How do you grip a surface that is both oily and charged? That is the problem posed by this site on a UPF0033 domain-containing protein from a SAR202 cluster bacterium. Methionines and aromatic rings, which favor burial, lie beside acidic and basic side chains, which give up water reluctantly.

Here is the target: MELDVRGEICPYPMMKAVDAMKQLKGSDSVVVITDHAPCLDTIPPQAGRFGYTCEIEESGGAEWTIKLIPNGGVS

And here is our starting point, a helical minibinder of 89 residues: SKNELKAKIQKILDKAIEKRAEPDKVEELKKFADDMLDDMLDEMEEEYDPDNIEKQARKYAKQFGMMFMLSKEDTEEIRDILLNYLKNQ

In silico complex, binder last:
């Protein structure tokens, strides 16, 4: 699932990412495209709560892709 | 009690949302905050460590502050509420 939240600011990108992870329940990855740097601090903590790992890639031009990947293991 | 803990923190979060959010998004954010509060308090109780209650209170208060862009005053109030609850465990 791809969420393009460029132009949005806290708390909206984080809220959308959490809603997506809760809806999918690990059945698919979530890709968040943001140009709001605080997302790098607010979204990763949420990934762990919902059983996802978080990878961040810089897209250039002050844009980031935050990949939320189901970690496939709960124990 | 846990219900009293939730009510105190929820009141702080609701007030912050009313002050900062766009009027047509206030109810959505309040609902989101309710759900997150339940999840985070359950997580905090699972991680309960009587030797580190001050660190736990600070950890979760900081997360609430970051997530909802709370003032320093509101963040510290949540920290104190959490600490008091953890002391009575």
């Amino acid at each position: 699932m791809e969420l393009d939240v460029r132009g949005e600011i806290c708390p909206y990108p984080m809220m959308k990412a959490v809603d997506a992870m809760k809806q999918l329940k690990g059945s698919d990855s979530v890709v968040v495209i943001t140009d709001h740097a605080p997302c790098l601090d607010t979204i990763p903590p949420q990934a762990g709560r919902f059983g996802y790992t978080c990878e961040i890639e810089e897209s250039g031009g002050a844009e980031w892709t935050i990949k939320l990947i189901p970690n496939g293991g709960v124990s | 009690s846990k219900n009293e803990l939730k009510a105190k923190i929820q009141k702080i979060l609701d007030k912050a949302i009313e002050k900062r959010a766009e009027p047509d998004k206030v109810e959505e954010l309040k609902k989101f905050a309710d759900d997150m509060l339940d999840d985070m308090l359950d997580e905090m109780e699972e991680e309960y460590d009587p030797d580190n209650i001050e660190k736990q209170a600070r950890k979760y208060a900081k997360q609430f502050g970051m997530m909802f862009m709370l003032s320093k005053e509101d963040t510290e109030e949540i920290r104190d509420i959490l600490l008091n609850y953890l002391k009575n465990q």

Every structure and effect we discuss comes from comparing computed models, with nothing measured. Substitutions are always in the binder, and each design is judged against the parent, meaning the best design so far.

## Design 1: two helices at once

We begin with p.Lys25Leu, p.Glu28Met, p.Gln63Thr and p.Met66Val, and the predicted effect is strongly negative. In the parent, these positions meet the target's Tyr12, Met15, Arg49 and Asp41, respectively. Now the model cannot place the binder reliably, so we have no new contacts to inspect and cannot blame any one substitution. We keep the parent.

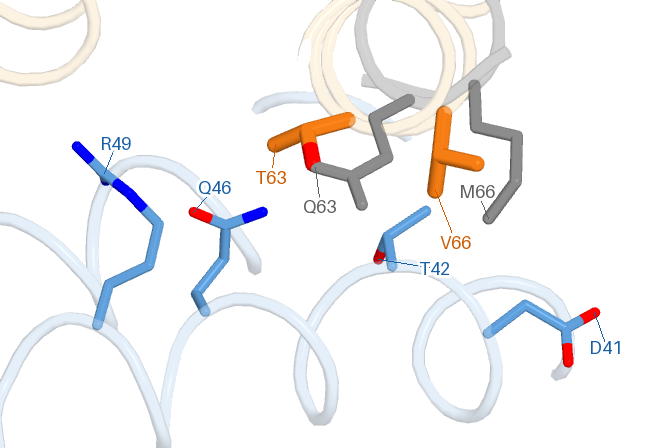
Here are p.Met66Val and p.Gln63Thr near target Asp41, Thr42, Gln46 and Arg49, with old side chains gray, new ones orange and target residues blue. Each close-up shows one of several predicted models, with close polar atoms joined by dashes; the description keeps to bonds found in a majority of the models.

## Design 2: charges and a ring

Together, p.Glu22Lys, p.Glu28Asp, p.Phe32Leu and p.Glu43Arg are predicted to impair binding. The parent's Phe32 lies against target Met14, Met15 and Val18, while its Glu43 forms a salt bridge with target Arg49. Shrinking the first and reversing the charge of the second could both be costly, but the new binding mode is too uncertain to tell. None is retained.

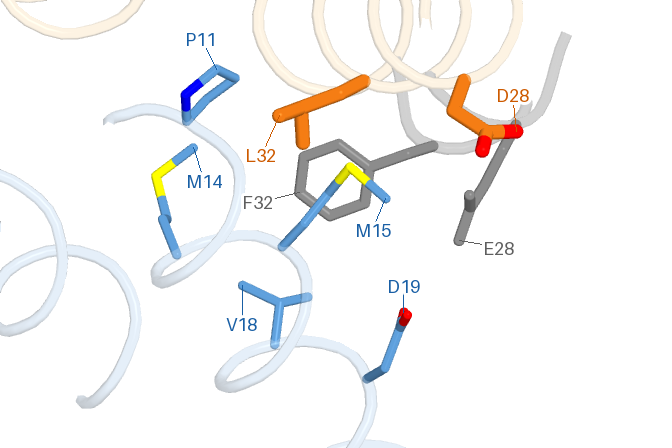
We see p.Phe32Leu and p.Glu28Asp beside target Pro11, Met14, Met15, Val18 and Asp19.

## Design 3: scattered positions

The combination of p.Gln10Ser, p.Glu22Pro, p.Leu29Val and p.Gln63Glu is predicted to be neutral. Valine keeps leucine's contacts with target Pro11 and Tyr12, and Glu63 turns a hydrogen bond with target Arg49 into a salt bridge. Binder position 22 still only grazes the target, and position 10 makes no lasting contact. Opposing effects could be hidden here, but the parent stays.

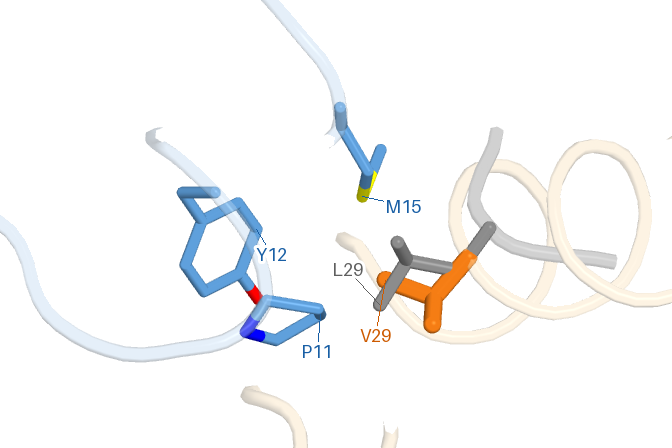
This is p.Leu29Val next to target Pro11, Tyr12 and Met15.

## Design 4: size and polarity

Next come p.Phe32Ser, p.Glu43Val, p.Gln63Leu and p.Met67Gly, which are expected to hurt. They remove two large side chains that cover target Met14 and two polar partners of target Arg49. Glycine also tends to destabilize helices. Any of this might matter, and no trustworthy arrangement of the complex emerges, so we discard the set.

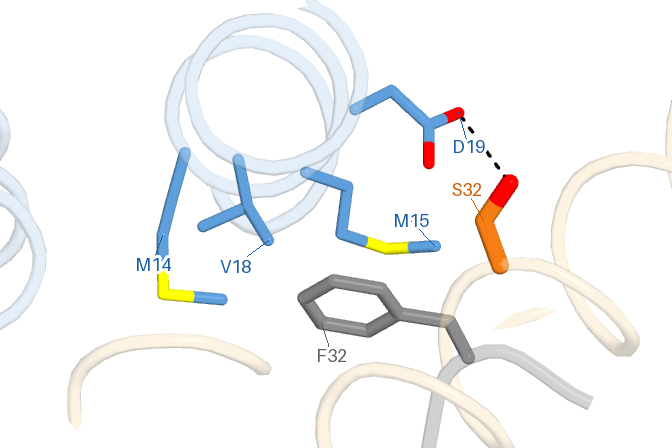
The view shows p.Phe32Ser with target Met14, Met15, Val18 and Asp19.

## Design 5: position 66

On its own, p.Met66Leu has no appreciable predicted effect. Methionine rests against target Asp41, whereas leucine just brushes target Cys10, Asp41 and Thr42. Close packing here seems to contribute little, and methionine remains.

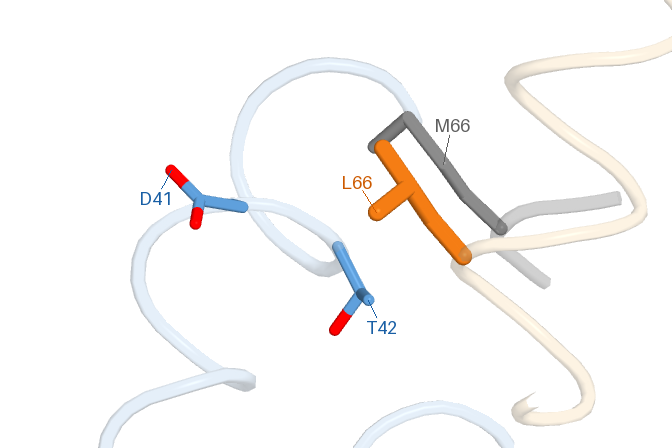
Here p.Met66Leu appears beside target Asp41 and Thr42.

## Design 6: position 39

The substitution p.Asp39Ile is predicted to strengthen binding. Aspartate hardly reaches target Lys22 and Phe50, but isoleucine settles against the Phe50 ring, and the binder's Met36 joins it there. The binder's Glu43 loses some packing against target Arg49 while keeping its salt bridge. A hydrocarbon side chain probably suits that aromatic surface better than a carboxylate, which needs water. This becomes the parent.

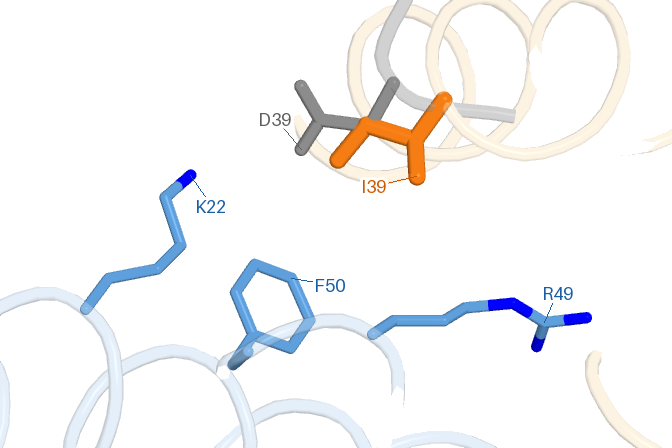
We see p.Asp39Ile among target Lys22, Arg49 and Phe50.

## Design 7: position 29

Now we take p.Leu29Val alone, and the predicted effect is positive. In the current parent, leucine touches target Pro11, Tyr12 and Met15. Valine keeps the last two, and the binder's loop residue Glu22 gains a backbone hydrogen bond with Tyr12. Perhaps the smaller side chain lets the loop approach. Design 3 had this valine in different company, so context may matter. We carry it forward.

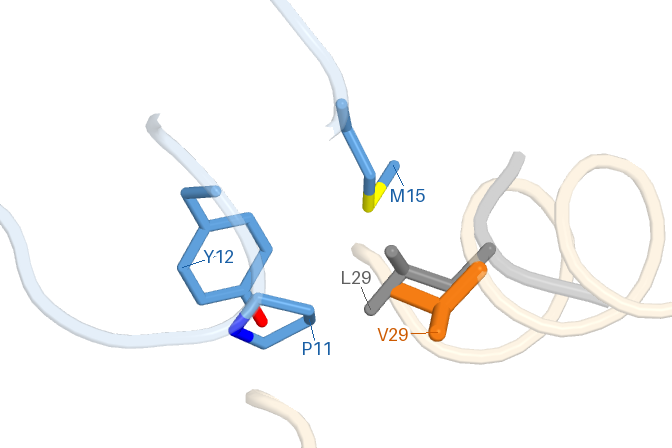
This is p.Leu29Val facing target Pro11, Tyr12 and Met15.

## Design 8: the loop

With p.Glu22Arg, predicted binding is essentially unchanged. Arginine preserves the backbone hydrogen bond with target Tyr12 and also lies against that residue. Notice that an extra contact need not bring a gain. The parent keeps glutamate.

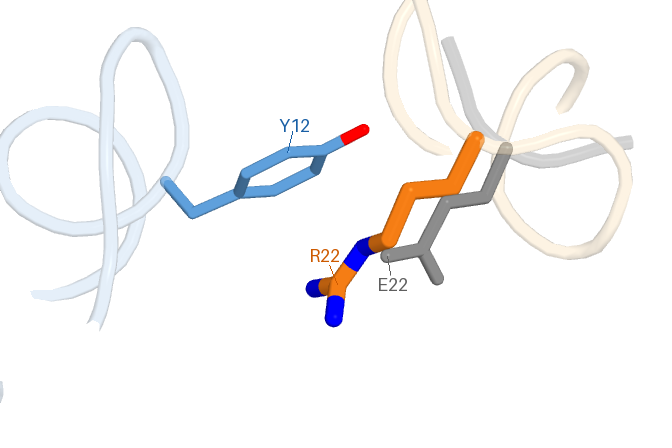
The close-up shows p.Glu22Arg at target Tyr12.

## Design 9: helices 2 and 3

Combining p.Val26Ile, p.Val29Ile, p.Glu47Arg and p.Met66Ser is predicted to be neutral. Ile29 adds contact with target Pro11, and the binder's Glu43 packs against target Arg49 again, but the loop's hydrogen bond with target Tyr12 disappears. Ser66 gives up the contact with target Asp41, while binder positions 26 and 47 remain outside the interface. Gains and losses may cancel, and we adopt nothing.

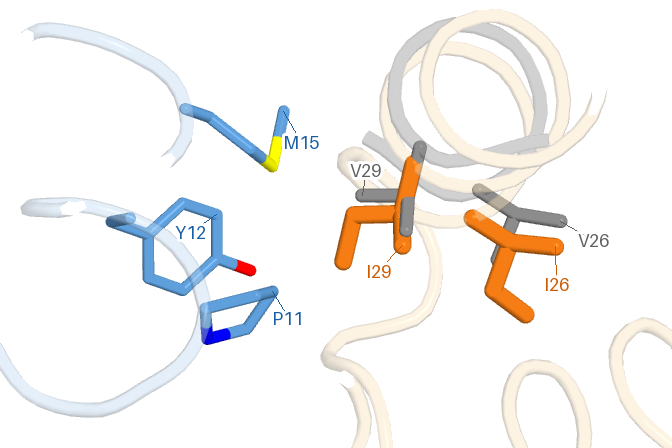
Here are p.Val29Ile and p.Val26Ile, with target Pro11, Tyr12 and Met15.

## Design 10: along helix 2

The set p.Lys25Arg, p.Glu28Asp, p.Val29Ile and p.Ile39Phe is predicted to be deleterious. Some contacts look attractive: Arg25 pairs with target Glu8, Phe39 reaches target Arg49 as well as Phe50, and the binder's Phe68 meets target Pro11. But Asp28 nearly loses target Met15, Ile29 trades target Tyr12 for Pro11, and the loop's hydrogen bond goes. Those losses may outweigh the additions, though we cannot separate them. The parent stands.

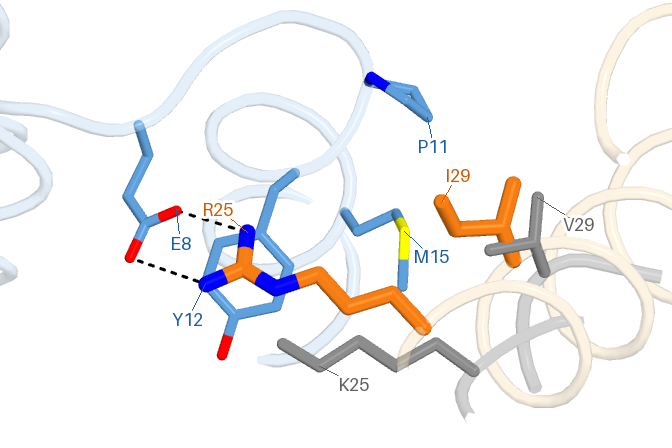
We see p.Val29Ile and p.Lys25Arg near target Glu8, Pro11, Tyr12 and Met15.

## Design 11: the loop and beyond

Taken together, p.Glu22Arg, p.Asp24Lys, p.Glu73Arg and p.Ile78Val are expected to help. Arg22 again adds packing against target Tyr12, but that was neutral alone, and the other three have no persistent contact with the target. The contacts therefore do not explain the gain. Three acids become bases, so overall charge is one possibility. All four enter the parent.

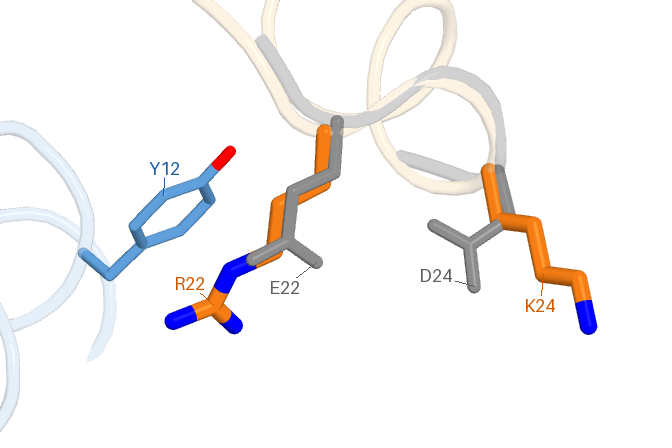
This view shows p.Glu22Arg and p.Asp24Lys, with target Tyr12.

## Design 12: the loop and helix 2

We now make p.Arg22Ser, p.Phe32Trp, p.Asp35Val and p.Glu43Asp, which are predicted to weaken binding sharply. Much survives: Ser22 keeps the backbone hydrogen bond, Val35 still skims target Lys22, and Asp43 still pairs with target Arg49. Trp32 keeps phenylalanine's contacts and adds a hydrogen bond to target Asp19.

What goes is the packing of binder position 22 on target Tyr12 and of binder Glu28 on target Met15, along with Glu28's unfavorable closeness to Asp19. A bulkier ring or a shorter acid might strain the fit, but the contacts hardly account for so large a drop. We drop all four.

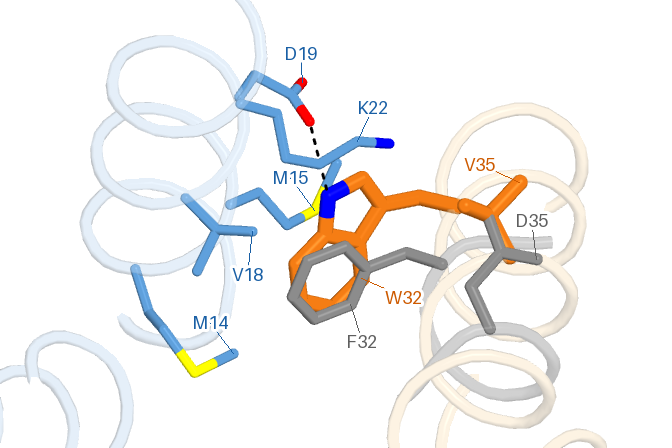
Here p.Phe32Trp and p.Asp35Val appear beside target Met14, Met15, Val18, Asp19 and Lys22.

## Design 13: position 63

By itself, p.Gln63Glu is expected neither to help nor to hurt. Glutamine's hydrogen bond with target Arg49 becomes a salt bridge, and glutamate also touches target Pro45 and hydrogen bonds to target Gln46. The cost of stripping water from another charge may offset these additions. Glutamine stays.

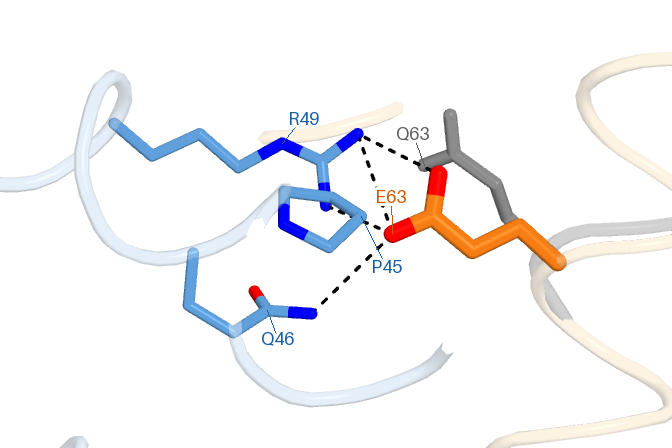
We see p.Gln63Glu with target Pro45, Gln46 and Arg49.

## Design 14: helix 4

For p.Glu77Arg, the predicted effect is negligible. Neither side chain holds a contact with the target, and although the binder's Ile39 slips away from target Arg49, that seems to cost little. Evidently, added positive charge is no general recipe. The parent is unchanged.

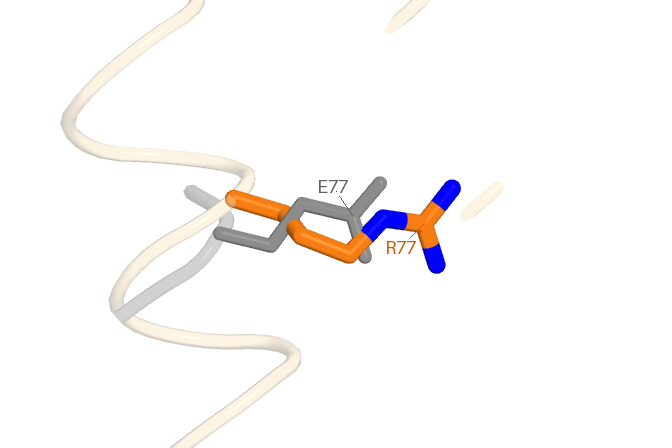
This is p.Glu77Arg, with no target residue near enough to draw.

## Design 15: position 43

The single substitution p.Glu43Ala is predicted to impair binding severely. Alanine touches target Arg49 but cannot form glutamate's salt bridge. The interface also shifts: the binder's Met36 leaves target Phe50 for Val18 and Gln46, its Met40 reaches that same glutamine, and its Arg22 loses the hydrogen bond with target Tyr12. This suggests that the charge pair helps position the whole binder. We keep glutamate.

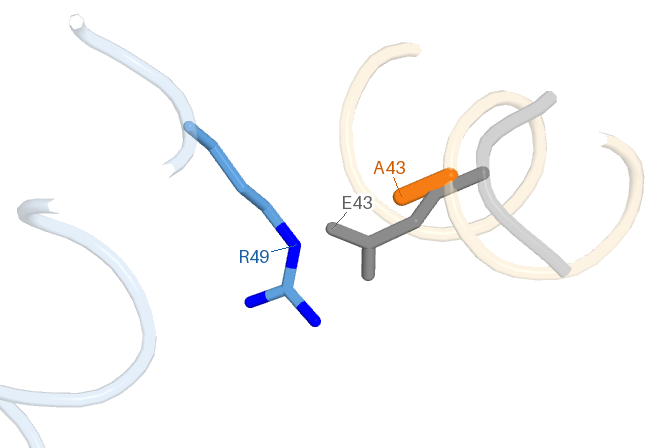
The close-up shows p.Glu43Ala opposite target Arg49.

## Design 16: helices 1 and 2

The group p.Glu4Met, p.Gln10Ala, p.Lys25Met and p.Glu46Ala is predicted to improve binding. Only binder position 25 has steady contact, lying against target Tyr12 both before and after. Methionine offers that ring a flexible chain without lysine's charge, and the alanines may favor the binder's helices. These are inferences, since the contacts are unchanged and no substitution is isolated. All four pass into the parent.

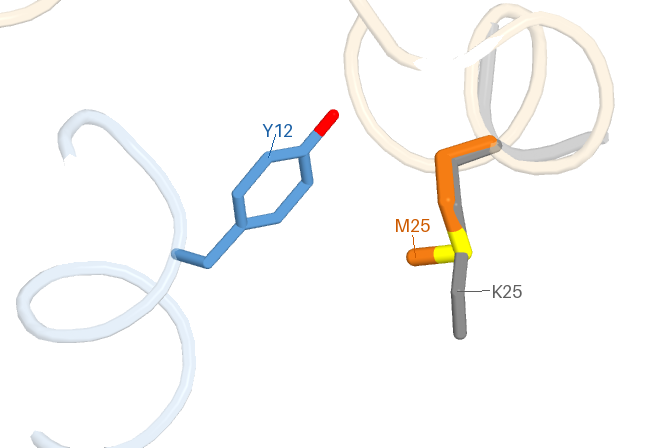
Here is p.Lys25Met against target Tyr12.

## Design 17: acid to amide

With p.Glu43Gln, the predicted effect is strongly negative. Glutamine has nearly the same shape as glutamate and still hydrogen bonds to target Arg49, but the salt bridge is gone. Alongside the alanine result, this points to the negative charge itself as important. Glutamate remains.

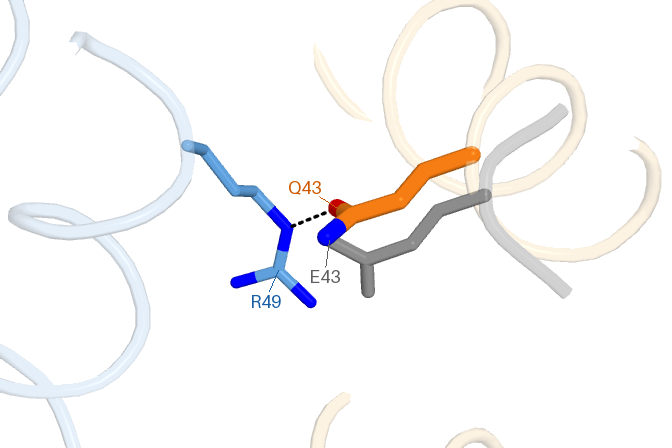
We see p.Glu43Gln facing target Arg49.

## Design 18: position 77

Applied to the current parent, p.Glu77Arg is again predicted to be neutral. This helix 4 position makes no sustained contact with either side chain, which fits its indifference to charge reversal. We leave it as glutamate.

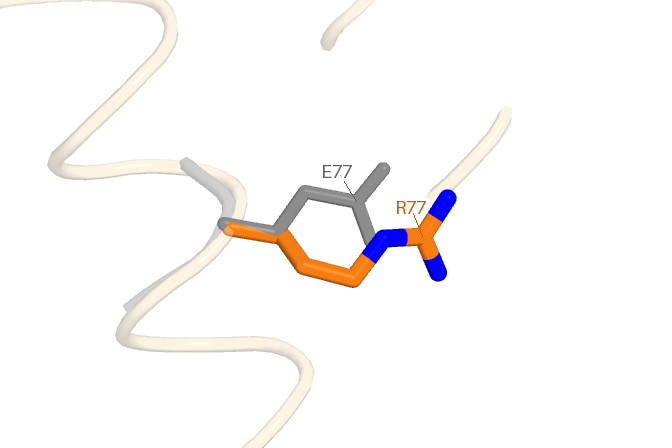
This shows p.Glu77Arg, too far from the target for any of its residues to be drawn.

## What this target asks for

The best overall is design 16, predicted to bind far better than the start, with a confidently modelled interface. It accumulates the substitutions of designs 6, 7, 11 and 16.

Its sequence is: SKNMLKAKIAKILDKAIEKRARPKMVEEVKKFADDMLDIMLDEMEAEYDPDNIEKQARKYAKQFGMMFMLSKRDTEEVRDILLNYLKNQ

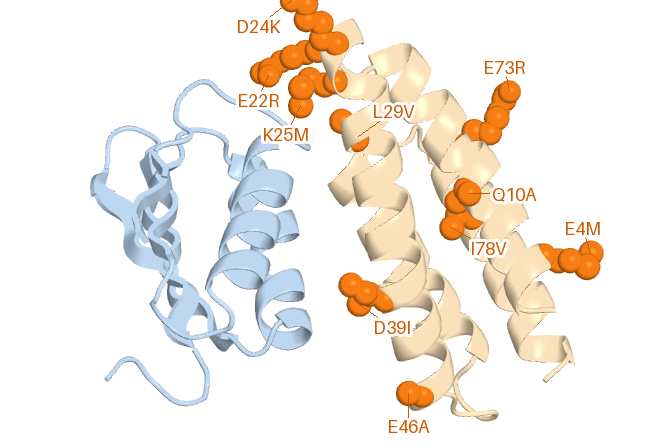
In the final complex, the target is pale blue and the binder pale orange, with orange spheres marking side chains that differ from the start.

Above all, the predictions favor glutamate at binder position 43, opposite target Arg49. A neutral hydrogen bond is a poor replacement there, while position 63, facing the same arginine, accepts either glutamine or glutamate. Nearby, they favor hydrophobic isoleucine over aspartate at position 39, joining the binder's Met36 on target Phe50.

Around target Tyr12, they favor a compact valine at position 29, accompanied by a backbone hydrogen bond at loop position 22. Arg22 and Met25 also cover this ring, though their gains come only in groups. The binder's Phe32, Met67 and Glu28 cover the patch formed by target Met14, Met15 and Val18. Every design altering them fares worse, but always with other substitutions, so retaining them is prudent rather than proven. Binder positions 66 and 77 appear more forgiving.

The predictions argue against neutralizing Glu43, against replacing several interface anchors at once, and against assuming that an extra contact or salt bridge must help.